The target was a bacterial type II toxin-antitoxin system toxin of the RelE/ParE family.

Target sequence: MNGAATQVASRQYDEDFFRLPLGVQQHVQSKVDAMGARLATFPHYRMKGSNQCRLRVGDYRVIYRFDVANGEIYLVAIGHRREIYLDKT

Starting antibody Fv, numbered sequentially along each chain: VH: EVQLVQSGAEVKKPGESLKISCKGSGYDFDDYSLGWVRQMPGKGLEWMGMIVAAYNDIRYSPSFQGQVTISADKSITTAYLQWSSLKASDTAMYYCARDSDLDDSGALDPWGQGTLVTVSS VL: DIVMTQTPLSSPVTLGQPASISCRSSQSLLNTFGDNLLSWLQQRPGQPPRLLIYKASNRASGVPDRFSGSGAGTDFTLKISRVEAEDVGVYYCMQGLGLPDTFGGGTKVEIK

Computed backbone of the complex, before any changes:
Amino acid sequence: MNGAATQVASRQYDEDFFRLPLGVQQHVQSKVDAMGARLATFPHYRMKGSNQCRLRVGDYRVIYRFDVANGEIYLVAIGHRREIYLDKT
Amino acid sequence: EVQLVQSGAEVKKPGESLKISCKGSGYDFDDYSLGWVRQMPGKGLEWMGMIVAAYNDIRYSPSFQGQVTISADKSITTAYLQWSSLKASDTAMYYCARDSDLDDSGALDPWGQGTLVTVSS
Amino acid sequence: DIVMTQTPLSSPVTLGQPASISCRSSQSLLNTFGDNLLSWLQQRPGQPPRLLIYKASNRASGVPDRFSGSGAGTDFTLKISRVEAEDVGVYYCMQGLGLPDTFGGGTKVEIK
Repeated sequence: MNGAATQVASRQYDEDFFRLPLGVQQHVQSKVDAMGARLATFPHYRMKGSNQCRLRVGDYRVIYRFDVANGEIYLVAIGHRREIYLDKT
Repeated sequence: EVQLVQSGAEVKKPGESLKISCKGSGYDFDDYSLGWVRQMPGKGLEWMGMIVAAYNDIRYSPSFQGQVTISADKSITTAYLQWSSLKASDTAMYYCARDSDLDDSGALDPWGQGTLVTVSS
Repeated sequence: DIVMTQTPLSSPVTLGQPASISCRSSQSLLNTFGDNLLSWLQQRPGQPPRLLIYKASNRASGVPDRFSGSGAGTDFTLKISRVEAEDVGVYYCMQGLGLPDTFGGGTKVEIK
């Protein structure tokens, strides 16, 4: 009866996440937890041309994939919307 | 319906302080940035800065850094723009505008009705 | 800062005729997902700005189909296919790719 999802973070996600201001970390974690509690019914936003989704948290974006059958969220990247979408070649 | 309602017009003298407000409704105030835009009489639009109230993330345009203070009170879903000492050159229309909900477009939507600030001796 | 250059400065138009407004950015407005983060705003006399076009070519809700946007990268165009009296005002392009957000200088559309 537990609807909570297992969260699996990439190394890059963890490094970037823990550099964020503490208030941002707390707000992000709260939003990810809430999504995980209703993973199957959450209105996931799939990014165009990608198998990845984004979660909006204020000006921050969490890039993720998910697996409803296994109850998993794969946290790929996190960053400010003005930085995470820039082409950084 | 998403709305941004700004405080009323102000007539001030140079050197006075001022704090104007922008109250948001119809959306989760914590999920969006709220920006301030200046329009000097007969001139174009200038982005001043923005705030995300949920974690007090404030970003200023370099042209306005140190000139104004942006703040918010999320308990009443209100953002503020304030001056400690007004100048005649601060005479302008000031708009608040929200980061849009249009697929990370970078667009500003909606806009408040504007607050006219007149600073004259 | 990304510089936005708008032409013309003024566009007097006969009612019912087309108008075309150009906007050029100092660098590409293309993001990593292939979207151009360029918006067009309309400011009617005495009113706040209103969003017309987002991501270069998408009309915002309630915007008539006589308004269209095109372009990519650094060069963008707003067209009004048949100008109506209610279209009088100043039009601005805006980039939302990088901070600070920046605007073009504006184009005044008026009926001649």

Every structure and binding effect described here was computed, and none was measured.

## Variant 1: VH Arg59Pro and Asp103Phe

We began with VH Arg59Pro in CDR-H2 and VH Asp103Phe in CDR-H3. Their original contacts were unknown, because the starting design, our first parent, could not be placed reliably on the toxin. For predicted binding, the pair was harmful. The variant's placement was also uncertain, leaving no structural explanation, and we kept the parent.

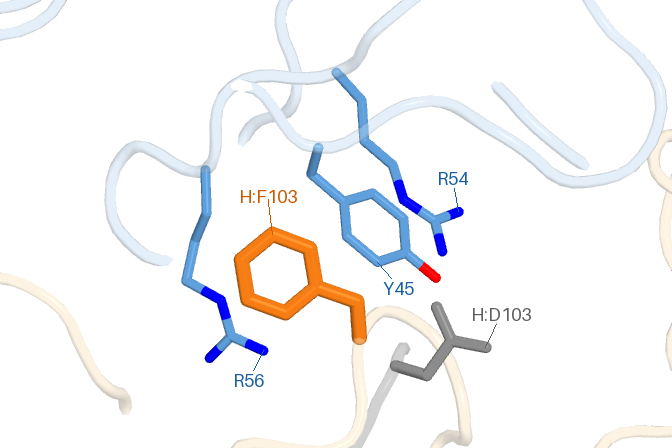
VH Asp103Phe is shown with the old side chain gray, the new one orange, and target Tyr45, Arg54 and Arg56 blue. Dashes in these pictures mark polar contacts in a single prediction; some don't hold up in repeat predictions, and the text doesn't count them.

## Variant 2: VH Asp31Ala and Met50Tyr

Next came VH Asp31Ala in CDR-H1 and VH Met50Tyr in CDR-H2, again with no known contacts. Introduced into this binder, they were a roughly neutral change for computed binding. No dependable binding mode emerged, and neither was kept.

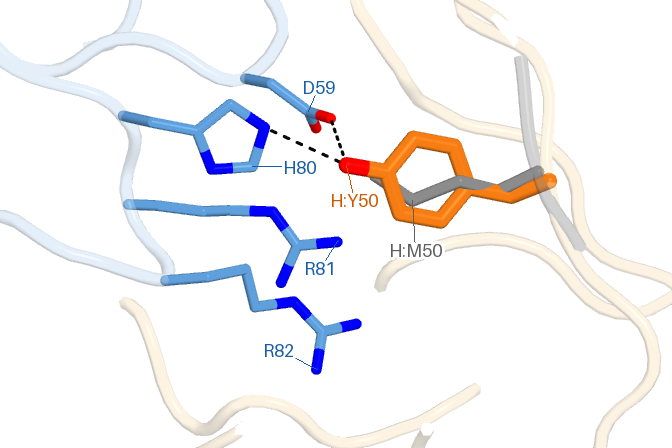
VH Met50Tyr is shown with target Asp59, His80, Arg81 and Arg82.

## Variant 3: VH Ala54Gly and VL Thr32Ile

The binder, still unplaced, was altered by VH Ala54Gly in CDR-H2 and VL Thr32Ile in CDR-L1. Its predicted grip tightened, and this became the parent.

Now we could see an interface. VL Ile32 made a backbone-to-backbone hydrogen bond with target Tyr85 and lay against target Tyr85, Leu86 and Asp87. A more hydrophobic side chain plausibly suited that tyrosine and leucine. VH Gly54 had no lasting contact, though it may have helped its loop settle.

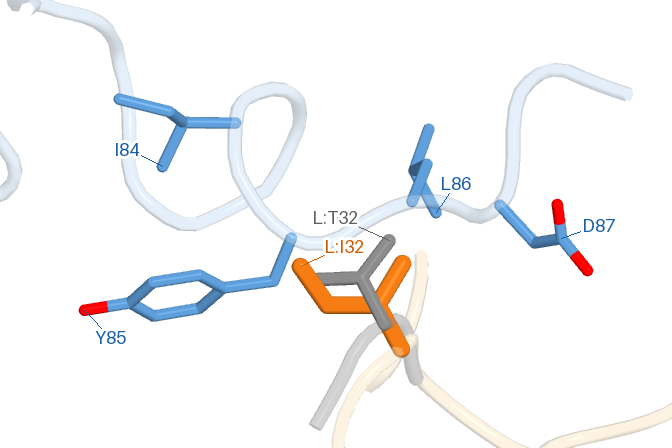
VL Thr32Ile is shown with target Ile84, Tyr85, Leu86 and Asp87.

## Variant 4: VH Gly54His and Asp99Trp

VH Gly54His replaced that glycine, while VH Asp99Trp replaced a CDR-H3 aspartate that formed a salt bridge with target Arg81, close to the like charge of target Asp59. The variant lost a great deal of predicted affinity and was dropped. It could no longer be positioned reliably. Losing the salt bridge, or adding bulk at either site, may have been responsible.

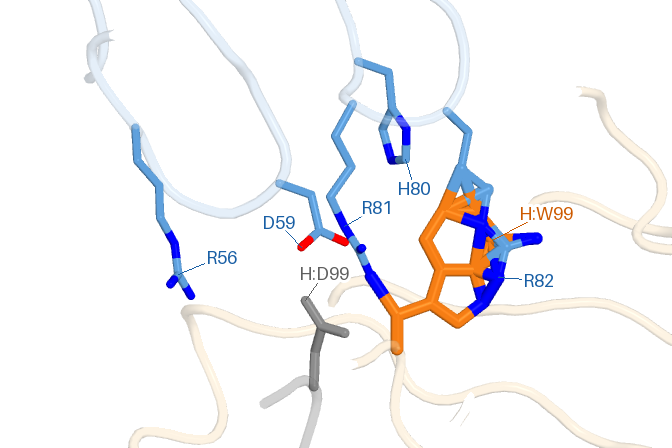
VH Asp99Trp is shown with target Arg56, Asp59 and Arg81.

## Variant 5: VH Asp31Glu and VL Asn31Thr

VH Asp31Glu lengthened an aspartate that paired with target Lys31 and had hydrogen bonds to target His27, Arg56 and Gly58. VL Asn31Thr changed a CDR-L1 residue that grazed target Tyr85. The sequence containing both was predicted to bind more tightly, and became the parent.

VH Glu31 retained only the links to target Lys31 and Gly58, while VL Thr31 settled against target Tyr85. CDR-H2 contacts shifted too: VH Val52 met target Asp59, and VH Tyr55 left target Gly23, Val24 and Asp59 for Val57 and the Gly58 backbone. Improved packing on either chain could explain the gain.

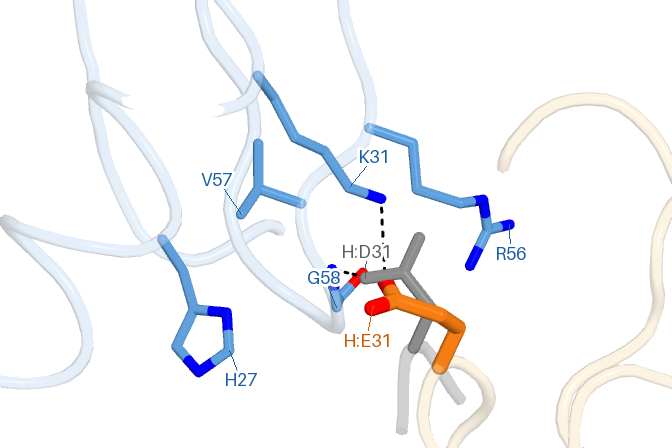
VH Asp31Glu is shown with target His27, Lys31, Arg56 and Gly58.

## Variant 6: VH Asp104Ser and VL Gly98Trp

VH Asp104Ser removed a CDR-H3 carboxylate that formed salt bridges with target Arg54, Arg56 and Arg61 and a hydrogen bond with target Tyr85. VL Gly98Trp enlarged a CDR-L3 residue that brushed target Arg82. In the predictions, this variant performed far worse than the parent, and it was discarded. It had no reliable placement, perhaps because the arginine cluster lost its countercharge, or because the tryptophan did not fit.

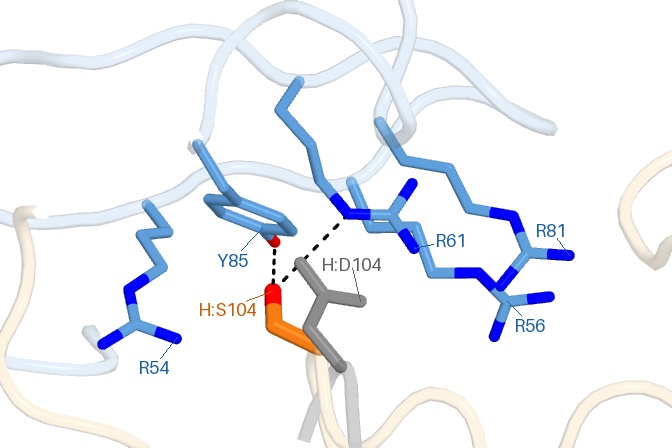
VH Asp104Ser is shown with target Arg54, Arg56, Arg61 and Tyr85.

## Variant 7: VH Tyr32Trp and Ser100Trp

VH Tyr32Trp enlarged a CDR-H1 ring resting on target Arg56, and VH Ser100Trp replaced a CDR-H3 serine with no stable target partner. For modelled binding, the pair was harmful, and we left it behind.

VH Trp32 still rested on target Arg56, and VH Trp100 found no partner. VH Arg59 gained a salt bridge to target Glu83, but VH Glu31 lost its hydrogen bond to target Gly58, suggesting that the bulk nudged the loops.

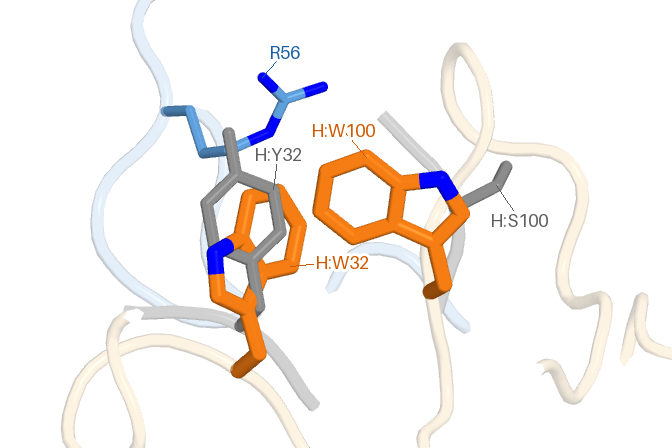
VH Tyr32Trp and Ser100Trp are shown with target Arg56.

## Variant 8: VH Asp103Ser and VL Leu97Met

VH Asp103Ser removed an aspartate that hydrogen-bonded to target Tyr45 and formed a salt bridge with target Arg54. VL Leu97Met changed a CDR-L3 residue lying against target Leu86. Together they were a setback for predicted binding, so the parent stayed. VL Met97 preserved its contact, whereas VH Ser103 only skimmed the old partners, making the missing carboxylate the likelier cause.

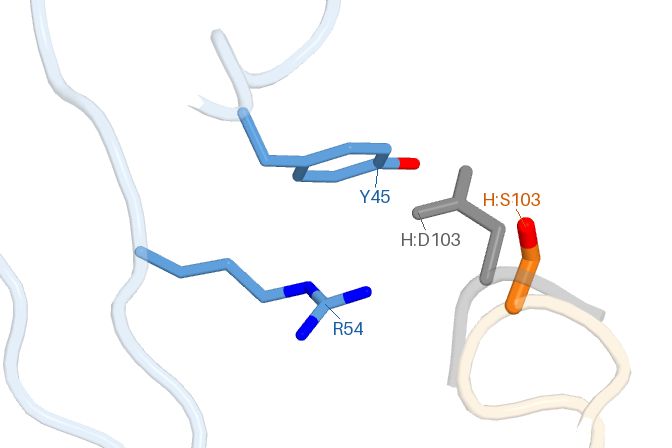
VH Asp103Ser is shown with target Tyr45 and Arg54.

## Variant 9: VH Tyr32Trp and VL Asp35Trp

VH Tyr32Trp returned beside target Arg56, now with VL Asp35Trp, which removed CDR-L1's salt bridge to target Lys48. The computed grip stayed about as it was, and neither mutation was adopted.

VH Trp32 kept its packing, while VL Trp35 lightly touched target Tyr45 and Lys48. VH Asp103 lost its salt bridge to target Arg54, but new contacts, including VL Leu97 against target Tyr85, may have compensated. The result hinted that VH Ser100Trp had been the problem in variant 7.

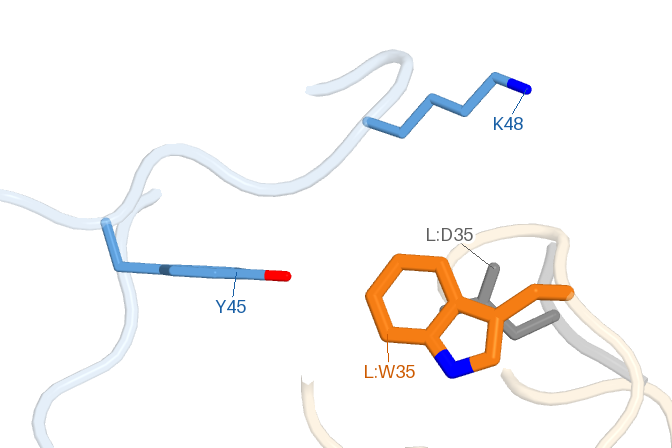
VL Asp35Trp is shown with target Tyr45 and Lys48.

## Variant 10: VL Leu97Tyr and Asp101Gly

In CDR-L3, VL Leu97Tyr changed the neighbour of target Leu86, and VL Asp101Gly removed a salt bridge to target Arg82. The variant lost predicted affinity sharply and was set aside. VL Tyr97 still met the leucine, but VL Gly101 hardly reached the arginine, which also lost its hydrogen bond to the VL Gly96 backbone. Releasing that arginine probably cost the most.

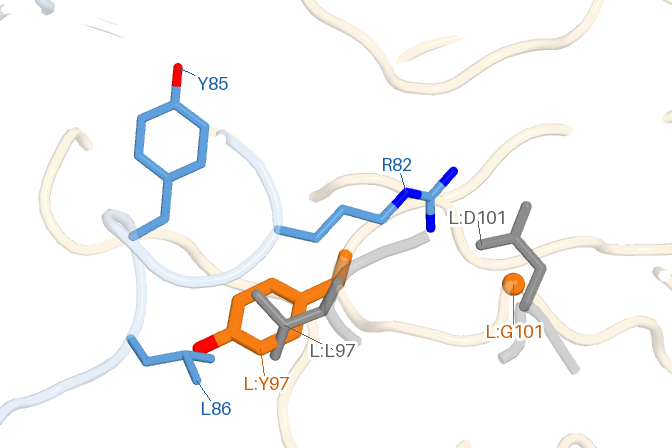
VL Leu97Tyr and Asp101Gly are shown with target Arg82, Tyr85 and Leu86.

## Variant 11: VH Asp101Ser and VL Ile32Leu

VH Asp101Ser changed a CDR-H3 residue just touching target Arg56, and VL Ile32Leu reshaped the side chain against target Tyr85 and Asp87. This sequence was predicted to bind more loosely and was not kept.

VH Ser101 had no persistent contact, while VL Leu32 held the old contacts and added target Leu86. Losing negative charge near an arginine may have mattered, but the contacts gave no clear answer.

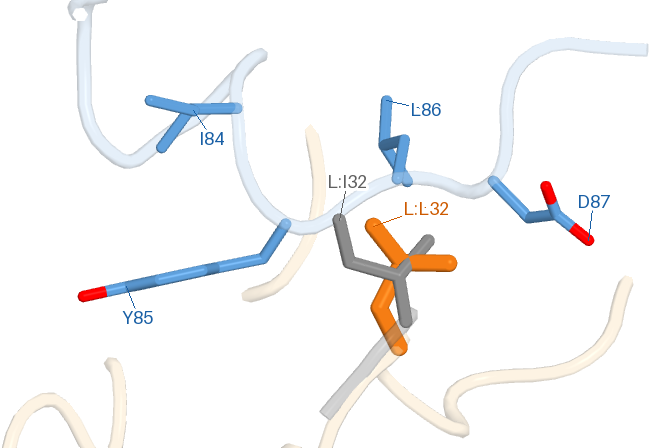
VL Ile32Leu is shown with target Ile84, Tyr85, Leu86 and Asp87.

## Variant 12: VH Val52Ala and VL Asp101Glu

VH Val52Ala trimmed the side chain against target Asp59, and VL Asp101Glu lengthened the acid paired with target Arg82. The variant's computed binding was far worse than that of the parent, which we retained. No trustworthy placement remained. The salt bridge may have needed aspartate's shorter reach, or the valine's packing may have been important.

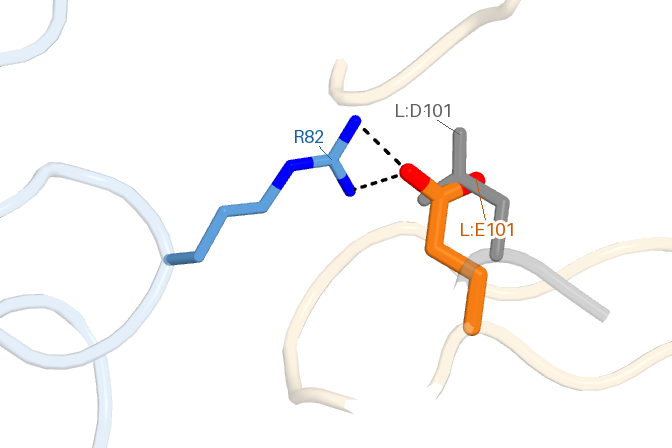
VL Asp101Glu is shown with target Arg82.

## Variant 13: VL Phe33Trp and Gly96Ser

VL Phe33Trp enlarged a CDR-L1 ring lying on target Met47 and Tyr85. VL Gly96Ser changed the glycine whose backbone bonded to target Arg82. For predicted binding, the pair was essentially inconsequential, and the parent stood. VL Trp33 kept the same partners, while VL Ser96 lost the hydrogen bond. Apparently the aromatic site had room for a larger ring.

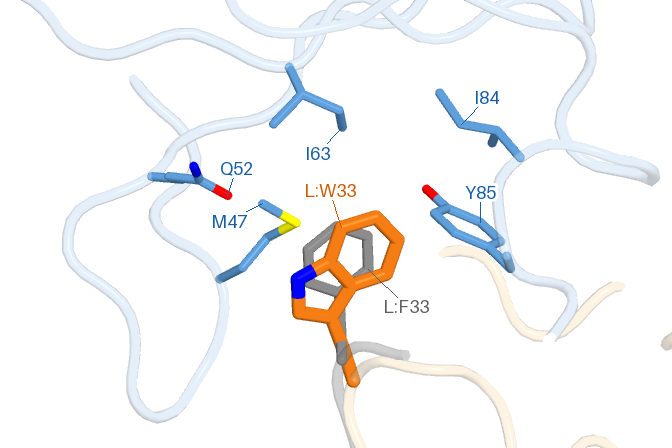
VL Phe33Trp is shown with target Met47, Gln52 and Tyr85.

## Variant 14: VL Phe33Tyr and Gly98Ala

VL Phe33Tyr added a hydroxyl to that ring on target Met47 and Tyr85, and VL Gly98Ala added a methyl where glycine brushed target Arg82. Together they were an improvement for predicted binding and were carried forward.

VL Tyr33 preserved the packing and gained a hydrogen bond to target Gln52. That bond seemed the likelier contributor, since VL Ala98 only grazed target Arg82 and Leu86, although neither mutation was tried alone.

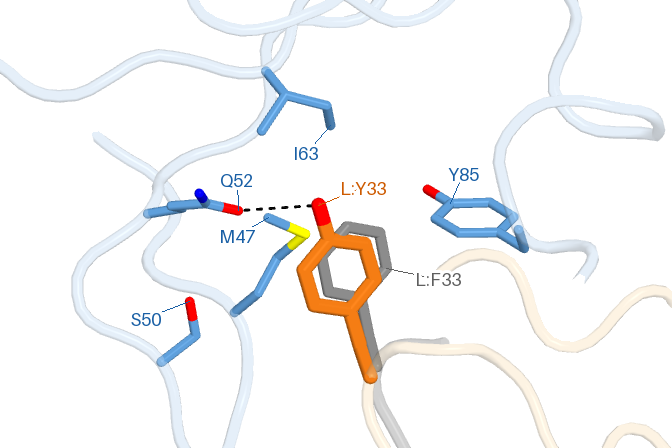
VL Phe33Tyr is shown with target Met47, Gln52 and Tyr85.

## Variant 15: VH Arg59Gln and Asp99Glu

The binder was altered by VH Arg59Gln, where arginine leaned on target His80, and VH Asp99Glu, where aspartate paired with target Arg81. Its modelled grip loosened, and both were dropped.

VH Gln59 lost contact. VH Glu99 added salt bridges to target Arg56 and Arg61, but VH Asp101 lost the bridge it had by then formed to target Arg56, and VH Asp103 lost its hydrogen bond to target Tyr45. The longer acid may have competed with its neighbours.

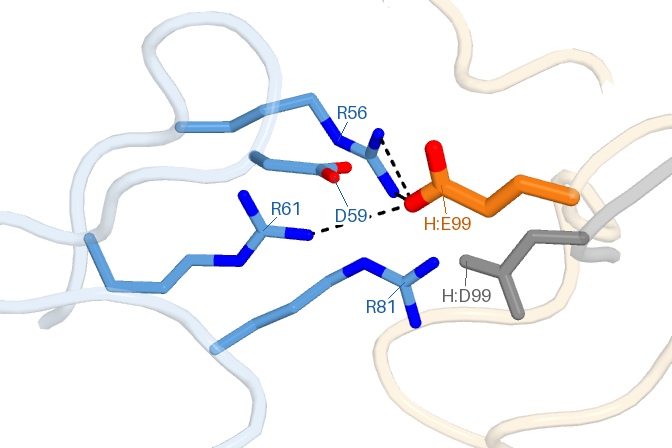
VH Asp99Glu is shown with target Arg56, Asp59, Arg61 and Arg81.

## Variant 16: VH Glu31Asp and Ser33Glu

In CDR-H1, VH Glu31Asp shortened the acid linked to target Lys31 and Gly58, and VH Ser33Glu replaced a serine just touching target Asp59 and Arg81. The variant lost much of its predicted affinity and was rejected.

VH Asp31 kept those links. VH Glu33 bridged to target Arg81 and Arg82 but pressed against target Asp59, and VH Tyr55 lost hold of target Val57 and Gly58. Repulsion and lost packing plausibly outweighed the new salt bridges.

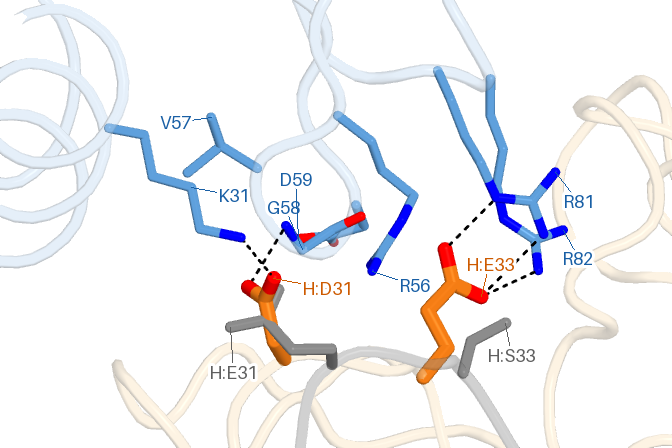
VH Glu31Asp and Ser33Glu are shown with target Lys31, Gly58, Asp59, Arg81 and Arg82.

## Variant 17: VH Asp104Ser and VL Gly96Val

VH Asp104Ser again removed the acid facing target Arg54, Arg56 and Arg61, now alongside VL Gly96Val, at the backbone link to target Arg82. The variant was predicted to perform worse than the parent and was not kept.

VH Ser104 managed only a hydrogen bond to target Arg54, VL Val96 lost the backbone link, and VH Asp103 lost its salt bridge. Both variants with this serine had suffered, which implicated the missing charge without isolating it.

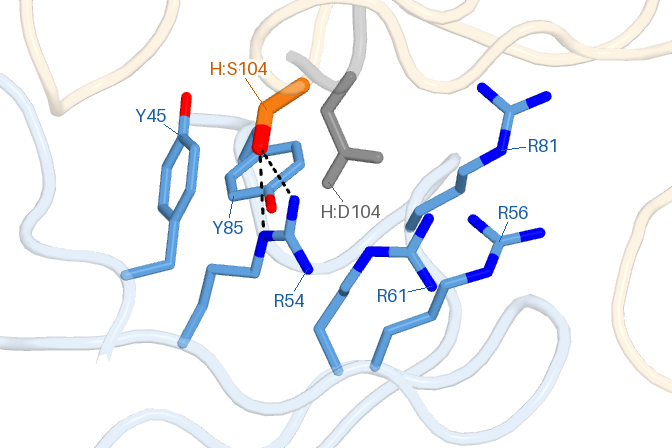
VH Asp104Ser is shown with target Tyr45, Arg54, Arg56 and Arg61.

## The resulting design and its lessons

The best design was variant 14, carrying VH Asp31Glu and Ala54Gly with VL Asn31Thr, Thr32Ile, Phe33Tyr and Gly98Ala. Its predicted binding was far better than the starting design's, with moderate confidence in the modelled interface.

Final sequence: VH: EVQLVQSGAEVKKPGESLKISCKGSGYDFDEYSLGWVRQMPGKGLEWMGMIVAGYNDIRYSPSFQGQVTISADKSITTAYLQWSSLKASDTAMYYCARDSDLDDSGALDPWGQGTLVTVSS VL: DIVMTQTPLSSPVTLGQPASISCRSSQSLLTIYGDNLLSWLQQRPGQPPRLLIYKASNRASGVPDRFSGSGAGTDFTLKISRVEAEDVGVYYCMQGLALPDTFGGGTKVEIK

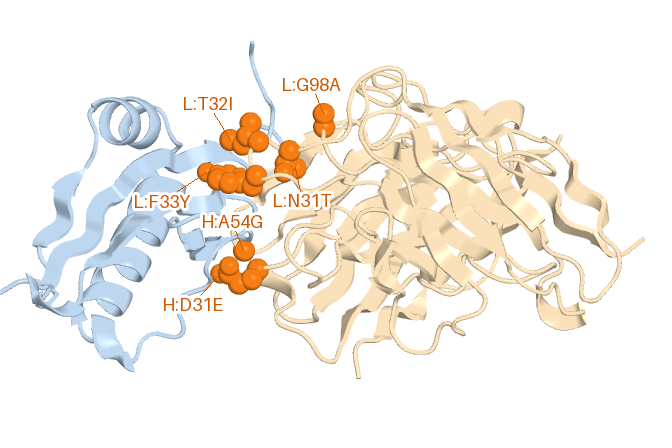
The final complex is shown with the target pale blue, the binder pale orange, and side chains that differ from the start as orange spheres.

So what did this toxin want? The predictions favored acids facing its basic residues: VH Asp99, Asp101, Asp103 and Asp104 among target Arg54, Arg56, Arg61 and Arg81, VL Asp101 at target Arg82, and VH Glu31 at target Lys31. They also favored close packing around target Tyr85 and Leu86 from VL Thr31, Ile32 and Leu97, and tyrosines that could both pack and hydrogen-bond, with VL Tyr33 reaching target Gln52 and VH Tyr55 reaching target Gly58.

Because mutations came in pairs, lessons about single residues remained inferences. Still, the predictions argued against stripping the CDR-H3 acids, removing or lengthening VH Asp99 or VL Asp101, putting tryptophan into either CDR3 at the sites tried, and crowding target Asp59 with another acid. They favored negative charge with the reach and position to leave neighbouring contacts intact.